A binder for this site on TsaE, the tRNA threonylcarbamoyladenosine biosynthesis protein of Abyssicoccus albus, had to suit several kinds of surface at once. Aromatic and aliphatic side chains, which favor burial, lay beside acidic loops and polar strands, which give up their water at a cost unless offered a partner. The binder was a nanobody, numbered here sequentially along its chain. All structures and effects described here were computed rather than measured in experiments.

Target sequence: MILSRICTIDEVDQVIKDFLPYIKEGTLIQLTGDLGSGKTYFVQRLAKFLNINGPIKSPTFTIVKSYPFKLNDFQGVLHHMDAYRLEDSDDFALFEDVFNNENGISIVEWPIFVKDEIDQSSLSTIHVKINYTDDMDERQYIIE

Starting nanobody: EVQLVESGGGLVQAGGSLRLSCVASGIILINRGLAWYRQPPGNERDWVATIALDRTKYADSVKGRFTVSRDNAKNTLYLQMNSLEPEDTATYYCWDFLDNIWGQGTLVTVSS

This is the structural model for those sequences.
């Protein structure tokens, strides 16, 4: 367990600031949460801390979207994957960079569909879970 | 507390069919990534099938013979197994990805 915190949307940046020291070269983040829970917003805020310019959207159609970044001496590529629409017939060679990203950061939504690839990867894995609470203005972040 | 309870295992002749059930309590399955795994006697646990929302995925060894499905009203995950072979003999487990929770397993024995 890295952290568990209930926060409002305005407090997500602090969650990310507290989380950043655990993100190193070759980190793969498994990102889970119900539809509308704030997964894309989390990625957008994390990308801002990595000095990535421009809008970040879930890559539901393209499966993967990649963003070069530079943060001081840490530079590489952020691979953002949404595995929900990944089909059995898809050529996984096209997506191998997500699981071999030793110099950057990978984020995978719907990671259950690529569990084998994650398990076989040498990347350090972190799981970010975003849950609804009883308060519609709050979310629970569990990072482990 | 999340619990997953498998049932429906038993002894079946090769070529037969069997339906396994996994009843969940403490969660609603509709938004969960769920999977079936199996552990043949004396072997490691192997992935069988995955379901999340409307998407399913199957191991090559069971594709076309097994069907994973979910009944949201009963909060139950199913595995329909057709054209069973002796190699399908295993303890079958359901698994919840989000909370990393396994059921207790149900034994399927396929006789030749």
């Amino acid at each position: 367990m890295i952290l568990s915190r209930i926060c409002t949307i305005d407090e997500v940046d602090q969650v990310i600031k507290d989380f950043l020291p655990y993100i190193k070269e070759g980190t793969l983040i498994q990102l889970t949460g119900d539809l509308g829970s704030g997964k894309t917003y989390f990625v957008q805020r994390l990308a801002k801390f990595l000095n990535i310019n421009g809008p970040i959207k879930s890559p539901t159609f393209t499966i993967v979207k990649s963003y070069p970044f530079k943060l001081n001496d840490f530079q590489g590529v952020l691979h953002h994957m949404d595995a929900y629409r990944l089909e059995d017939s898809d050529d996984f060679a096209l997506f191998e960079d997500v699981f071999n990203n030793e110099n950057g950061i990978s984020i995978v939504e719907w990671p259950i569909f690529v569990k084998d690839e994650i398990d076989q990867s040498s990347l350090s894995t972190i799981h970010v879970k975003i849950n609804y609470t009883d308060d519609m203005d709050e979310r629970q972040y569990i990072i482990e | 507390e999340v619990q997953l309870v498998e049932s429906g295992g038993g002894l079946v002749q090769a070529g037969g069919s069997l339906r396994l059930s996994c009843v969940a309590s403490g969660i609603i399955l509709i938004n969960r990534g769920l999977a079936w795994y199996r552990q043949p006697p004396g072997n490691e646990r192997d992935w069988v099938a995955t379901i999340a929302l409307d998407r399913t995925k199957y191991a090559d060894s069971v594709k076309g013979r097994f069907t994973v499905s979910r009944d949201n009203a009963k909060n139950t995950l199913y595995l329909q197994m057709n054209s069973l072979e002796p190699e399908d003999t295993a303890t079958y487990y359901c698994w919840d990805f989000l909370d990393n929770i396994w059921g207790q397993g149900t034994l399927v024995t396929v006789s030749s």

In the starting model, the binder's CDR2 loop lay against the target's Tyr84, Trp110, Ile112 and Phe113. CDR3 covered Pro111, Ile112 and Lys115 and reached the strands carrying Thr32, His127 and Lys129. From CDR1, Asn31 rested on the target's Asp34, while framework Lys63 formed a salt bridge with the target's Asp88. Every mutation below was made in the binder, on the best design so far.

Once A52R+W95E was introduced, the predicted interaction with the target was severely undermined. The binder's Ala52 in CDR2 had fitted against the target's Trp110 and Phe113, and Trp95 in CDR3 had covered Ile112 and Lys115. The variant had no reliable pose, so its contacts were unknown. Both mutations put charge where nonpolar packing had been, a plausible cause of the loss.

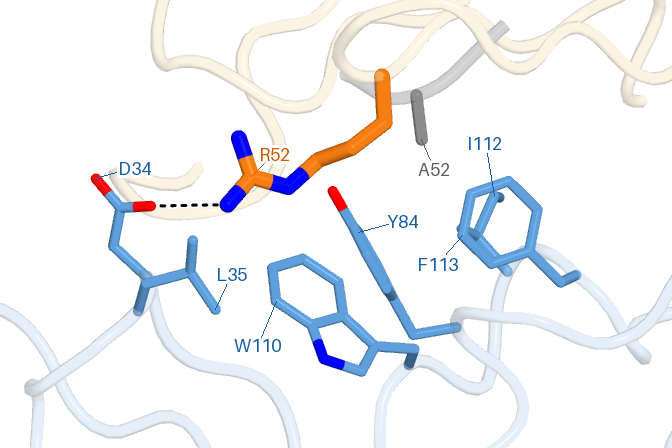
A52R near the target's Trp110, Ile112 and Phe113, with the old side chain gray, the new one orange and target residues blue. Here and below, any dashes link polar atoms that lie close in one sampled model; only those that persist from model to model count as bonds in the text.

The binder bearing D54W+R55P+L98F was predicted to hold the target far less well than the starting design, and could not be placed with confidence. In CDR2, Asp54 had made a backbone hydrogen bond to the target's Tyr84, while Arg55 had bonded to the backbone of Tyr84 and Leu86 and leaned on Phe113. Leu98 in CDR3 had met the target's Lys129. Proline lacks arginine's hydrogen bond donors and restricts the backbone, though either new aromatic ring may also have hurt.

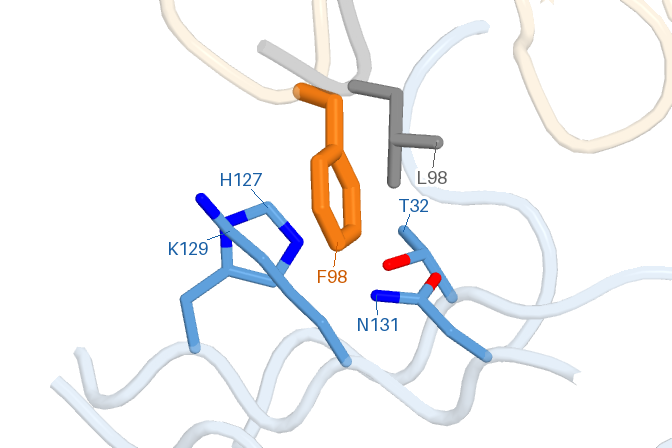
L98F beside the target's Thr32, His127, Lys129 and Asn131.

The complex formed with L53I+D99T was likely looser than the starting one, and its geometry was uncertain. The binder's Leu53 had nestled against the target's Tyr84 and Trp110, whereas Asp99 in CDR3 had only grazed Lys129. Isoleucine branches closer to the backbone than leucine and may have fitted the rings less well. Threonine also removed a negative charge near the target's lysine.

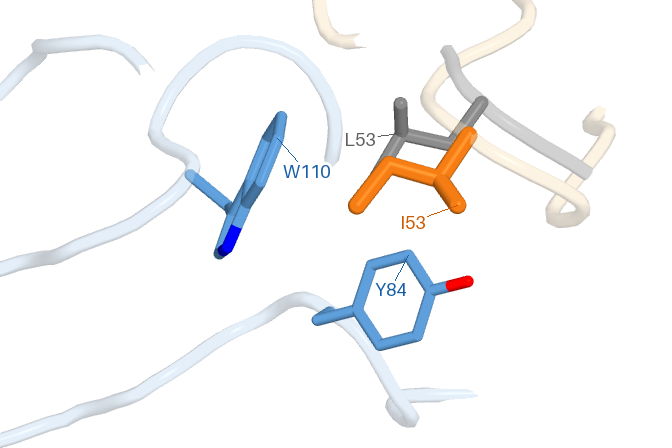
L53I with the target's Tyr84 and Trp110.

Predicted affinity for G33Y+L53V+F97S fell sharply, and no dependable pose emerged. The binder's Phe97 in CDR3 had spanned the target's Thr32, Pro111, Ile112 and His127, a surface far too broad for serine. Valine shortened the side chain at 53, and tyrosine added a ring where CDR1's Gly33 had just brushed the target's Ile112. Any of these could have been responsible.

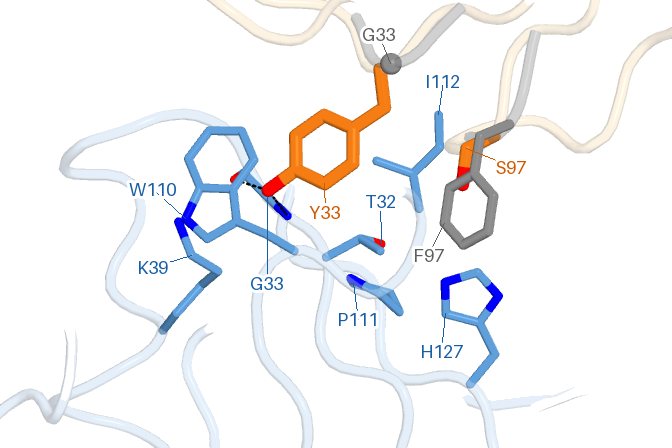
F97S and G33Y near the target's Thr32, Pro111, Ile112 and His127.

Carrying R32V+L34N, the binder was predicted to interact more strongly than the starting design. In CDR1, Arg32 had found no stable partner, but Val32 settled against the target's Thr32 and Gly33. Asn34, like the leucine before it, hardly met the target's Ile112. The new packing was the likeliest source of the gain, although it was not tested alone, and it came despite the loss of a hydrogen bond from the binder's Lys57 to the target's Phe113 backbone. Both mutations were carried forward.

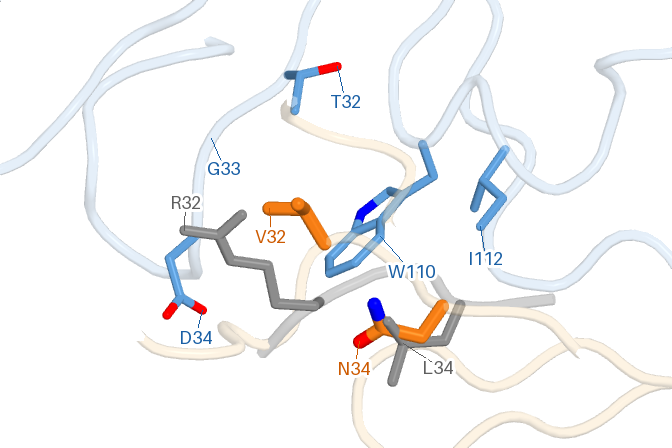
R32V and L34N with the target's Thr32, Gly33, Asp34 and Ile112.

G33D+T50R+K57H was computed to be highly unfavorable and gave no trustworthy pose. In the best design so far, CDR2's Thr50 lay on the target's Ile112 and Phe113, and Lys57 rested on Phe113 while forming a salt bridge with Asp88. Histidine, shorter and mostly neutral, would be a poor substitute in that bridge. The other mutations brought charges close to the target's nonpolar Ile112.

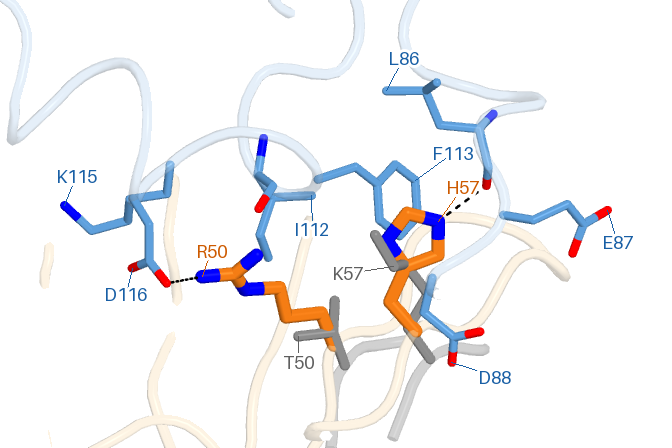
K57H and T50R near the target's Asp88, Ile112 and Phe113.

With G33L+R55K in place, the modelled interaction was greatly weakened and the pose was unresolved. The binder's Arg55 had combined backbone contacts at the target's Tyr84 and Leu86, packing on Tyr84 and Phe113, and a salt bridge with Glu87. Lysine keeps the charge but lacks the flat guanidinium group that can stack and donate hydrogen bonds in several directions. Leucine may equally have crowded the binder's position 33.

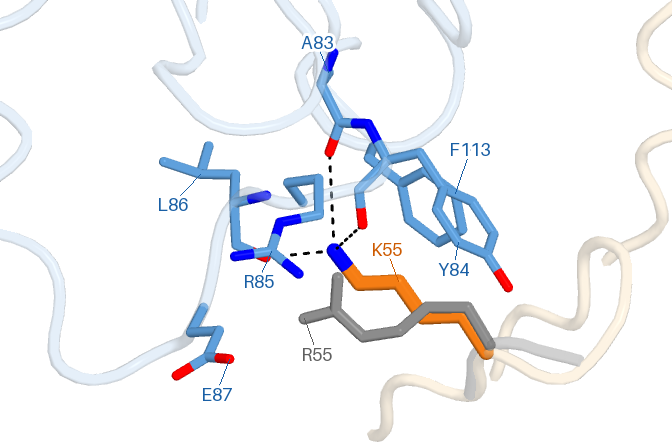
R55K among the target's Tyr84, Leu86, Glu87 and Phe113.

The binder bearing N31S+G33A was expected to stick much more weakly than the best design so far, and it could not be positioned reliably. Its Asn31 had been hydrogen bonded to the target's Asp34, which the shorter serine might not reach. Alanine added only a methyl group at the binder's position 33, but even that can matter where a loop is tightly packed or needs glycine's backbone freedom.

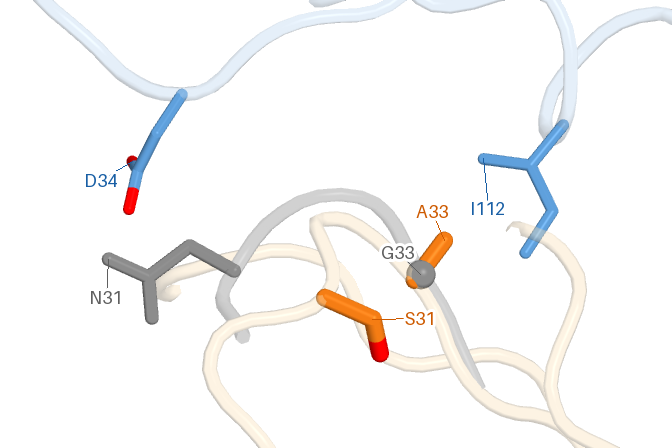
N31S and G33A, laid onto the earlier design's pose, with the target's Asp34 and Ile112.

With G33S+L53G, the complex was likely far looser, and its arrangement was unclear. The binder's Leu53 had been touching the target's Leu35 as well as Tyr84 and Trp110, and glycine left no side chain to fill that space. Replacing the binder's Gly33 had again accompanied a large loss, though always alongside another suspect mutation.

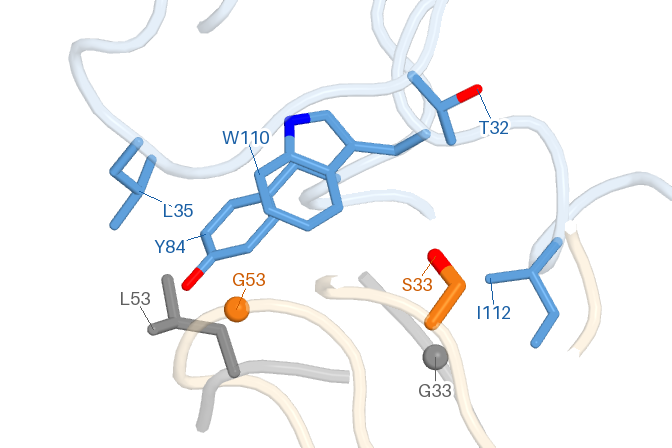
L53G and G33S near the target's Leu35, Tyr84, Trp110 and Ile112.

Predicted affinity for N31E+L53W dropped steeply. The binder's Glu31 lost the hydrogen bond to the target's Asp34 and only skimmed that residue and Trp110, as might be expected of one acid placed near another. Trp53 still lay against the target's Leu35, Tyr84 and Trp110, but neighboring Asp54 lost its backbone bond to Tyr84. The larger ring may have displaced the loop while keeping the same partners.

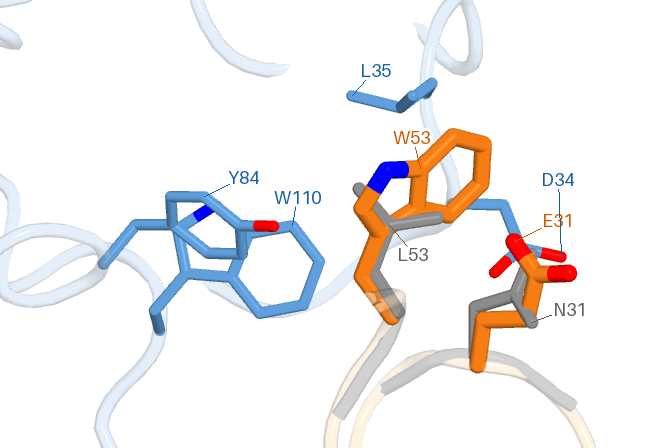
L53W and N31E with the target's Asp34, Leu35, Tyr84 and Trp110.

Carrying I30H+A52M+F97I, the binder formed a much weaker predicted interaction, with no credible pose. Ile30 in CDR1 had made only glancing contact with the target's Asp34. Methionine may have been too long for Ala52's place against the target's Trp110 and Phe113, and isoleucine lacked the flat face that Phe97 had presented to Pro111, Ile112 and His127. Staying nonpolar at those two positions did not rescue this combination.

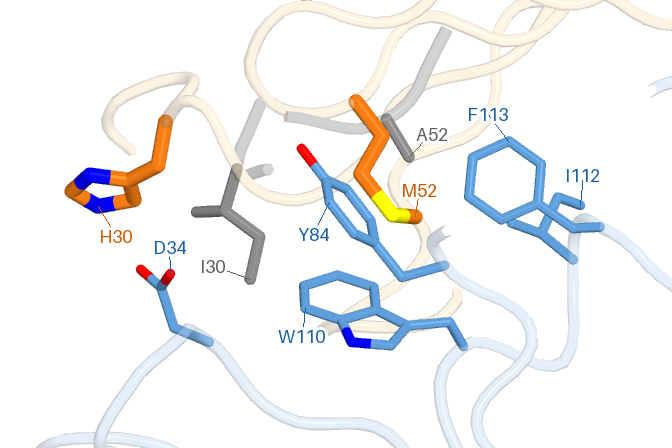
A52M and I30H near the target's Asp34, Trp110 and Phe113.

G33L+L53I was strongly unfavorable in the prediction, and its contacts could not be established. It altered both the binder's slight contact with the target's Ile112 and its packing on Leu35, Tyr84 and Trp110. The loss was larger than with L53I+D99T, which cast further suspicion on the binder's position 33, although the two variants had different parents.

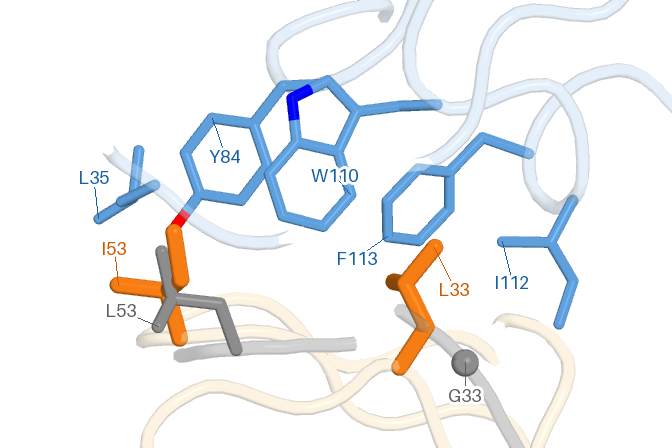
L53I and G33L with the target's Leu35, Tyr84, Trp110 and Ile112.

Once D54E+L98N was introduced, the predicted interaction was strengthened. The binder's Leu98 had rested on the target's Thr32 and Lys129. Asn98 kept the packing and backbone bond at Lys129 and added a hydrogen bond to Thr32, suggesting that a small amide suited these polar strands. Glu54 only grazed the target's Tyr84, without the backbone bond that Asp54 had made, so its contacts offered no explanation for the gain. Both mutations were kept.

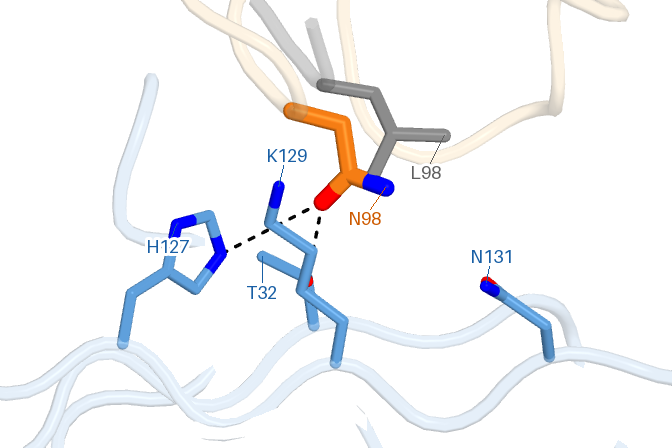
L98N beside the target's Thr32, His127, Lys129 and Asn131.

The binder bearing N34Y+F97M+N98Q was predicted to bind far less well than the best design so far. Its Tyr34 remained marginal to the target's Ile112, and Met97 kept Pro111 and Ile112 but lost Thr32. Gln98 added a hydrogen bond to the target's Asn131, and Lys57 regained its bond to the Phe113 backbone. However, the binder's Val32 left the target's Thr32, and the salt bridges from Arg55 to Glu87 and Lys57 to Asp88 disappeared. The new hydrogen bonds apparently could not offset these wider losses.

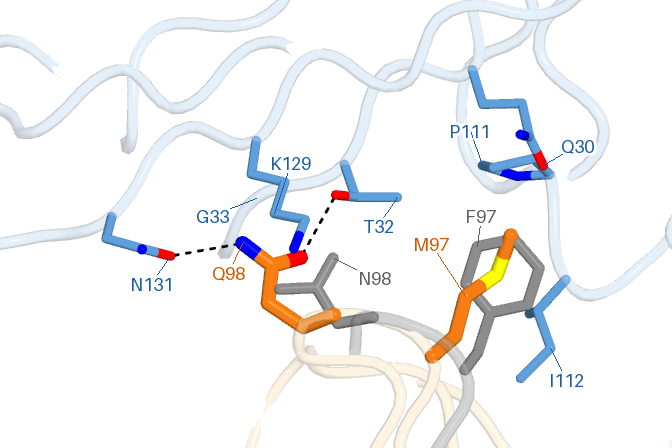
N98Q and F97M near the target's Thr32, Pro111, Ile112, Lys129 and Asn131.

The complex formed with I28T+N34H+D99E was likely tighter than that of the best design so far. In CDR1, position 28 had no lasting target contact before or after, and His34 remained at the fringe of the target's Ile112. The binder's Asp99 by then had a salt bridge with the target's Lys129, and Glu99 preserved it. The longer acid may have paired more comfortably, but the contacts did not explain the gain. All three mutations were carried forward.

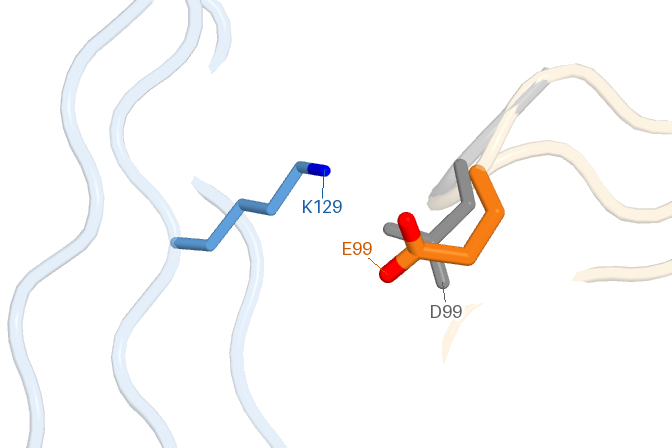
D99E with the target's Lys129.

Predicted affinity for V32L+E54Y+F97N went down markedly. The binder's Leu32 lost valine's packing on the target's Thr32 and Gly33, and Asn97 retained only Ile112 of phenylalanine's partners. Tyr54 lacked the backbone bond to the target's Tyr84 that Glu54 had formed in the best design so far. Elsewhere, the binder's Arg55 gained contact with Arg85, Asn98 traded a hydrogen bond to His127 for one to Asn131, and Asp60 came close to the target's like-charged Asp88. The lost packing probably accounted for much of the decline.

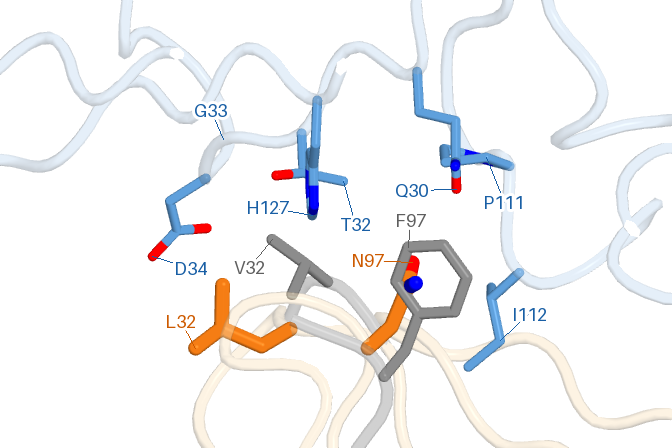
F97N and V32L near the target's Thr32, Gly33, Pro111, Ile112 and His127.

Carrying L53V+E54L, the binder made a weaker predicted interaction than the best design so far. Its Val53 still reached the target's Leu35, Tyr84 and Trp110, though presumably with less surface, and Leu54 lost the backbone bond to Tyr84. Since that bond used the main chain, its loss suggested a shift of the loop, which either mutation could have caused.

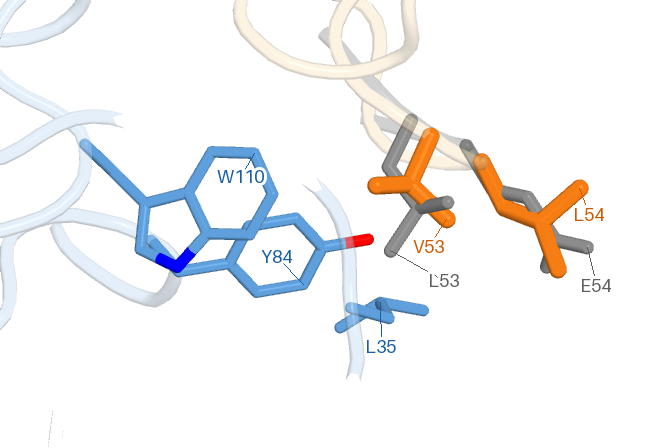
L53V and E54L with the target's Leu35, Tyr84 and Trp110.

L53F+K57N was predicted to be very unfavorable and left the pose in doubt. Phenylalanine put a rigid ring where the binder's Leu53 had fitted among the target's Leu35, Tyr84 and Trp110. Asparagine offered neither Lys57's charge for the target's Asp88 nor its long chain to lay on Phe113.

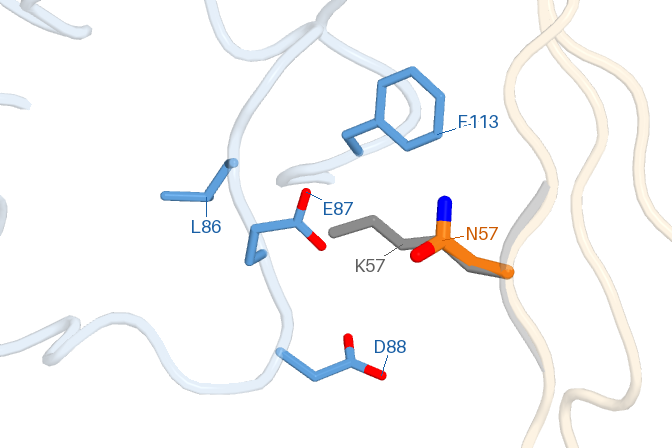
K57N, laid onto the earlier design's pose, near the target's Glu87, Asp88 and Phe113.

The best design overall carried I28T+R32V+N34H+D54E+L98N+D99E, with His34 having replaced the original leucine by way of asparagine. It had a confidently modelled interface and was predicted to bind far better than the starting nanobody.

Final nanobody: EVQLVESGGGLVQAGGSLRLSCVASGITLINVGHAWYRQPPGNERDWVATIALERTKYADSVKGRFTVSRDNAKNTLYLQMNSLEPEDTATYYCWDFNENIWGQGTLVTVSS

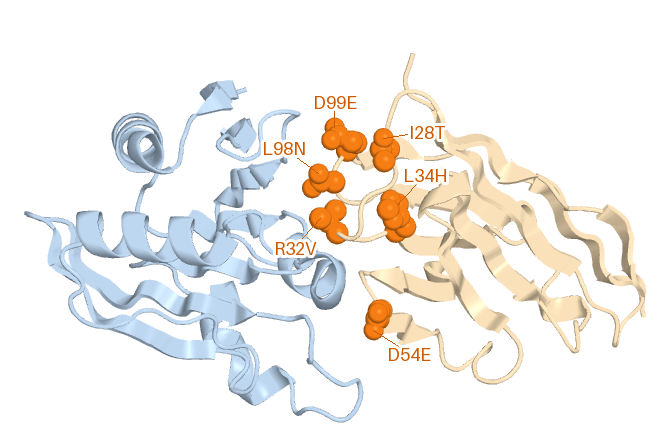
The whole final complex, with the target pale blue, the binder pale orange and side chains that differ from the start as orange spheres.

Because mutations always came in groups, each preference below was an inference. The predictions favored close packing on the target's nonpolar patch, with the binder's Leu53 against Leu35, Tyr84 and Trp110, small Ala52 and Thr50 beside Phe113, and aromatic Trp95 and Phe97 over Ile112. They also favored a compact valine at binder position 32, against the target's Thr32 and Gly33.

Around that core, the predictions favored matched polar partners. The binder's Arg55 paired with the target's Glu87, Lys57 and Lys63 with Asp88, Asn31 with Asp34, Asn98 with Thr32 and His127, and Glu99 with Lys129. An acidic residue at binder position 54 was compatible with the backbone bond to the target's Tyr84. The changes to avoid were those that accompanied predicted losses: replacing the binder's Gly33, Leu53 or Phe97, enlarging Ala52, putting charge on the nonpolar patch, placing an acid beside the target's Asp34, and removing the basic side chains that faced its acidic loop.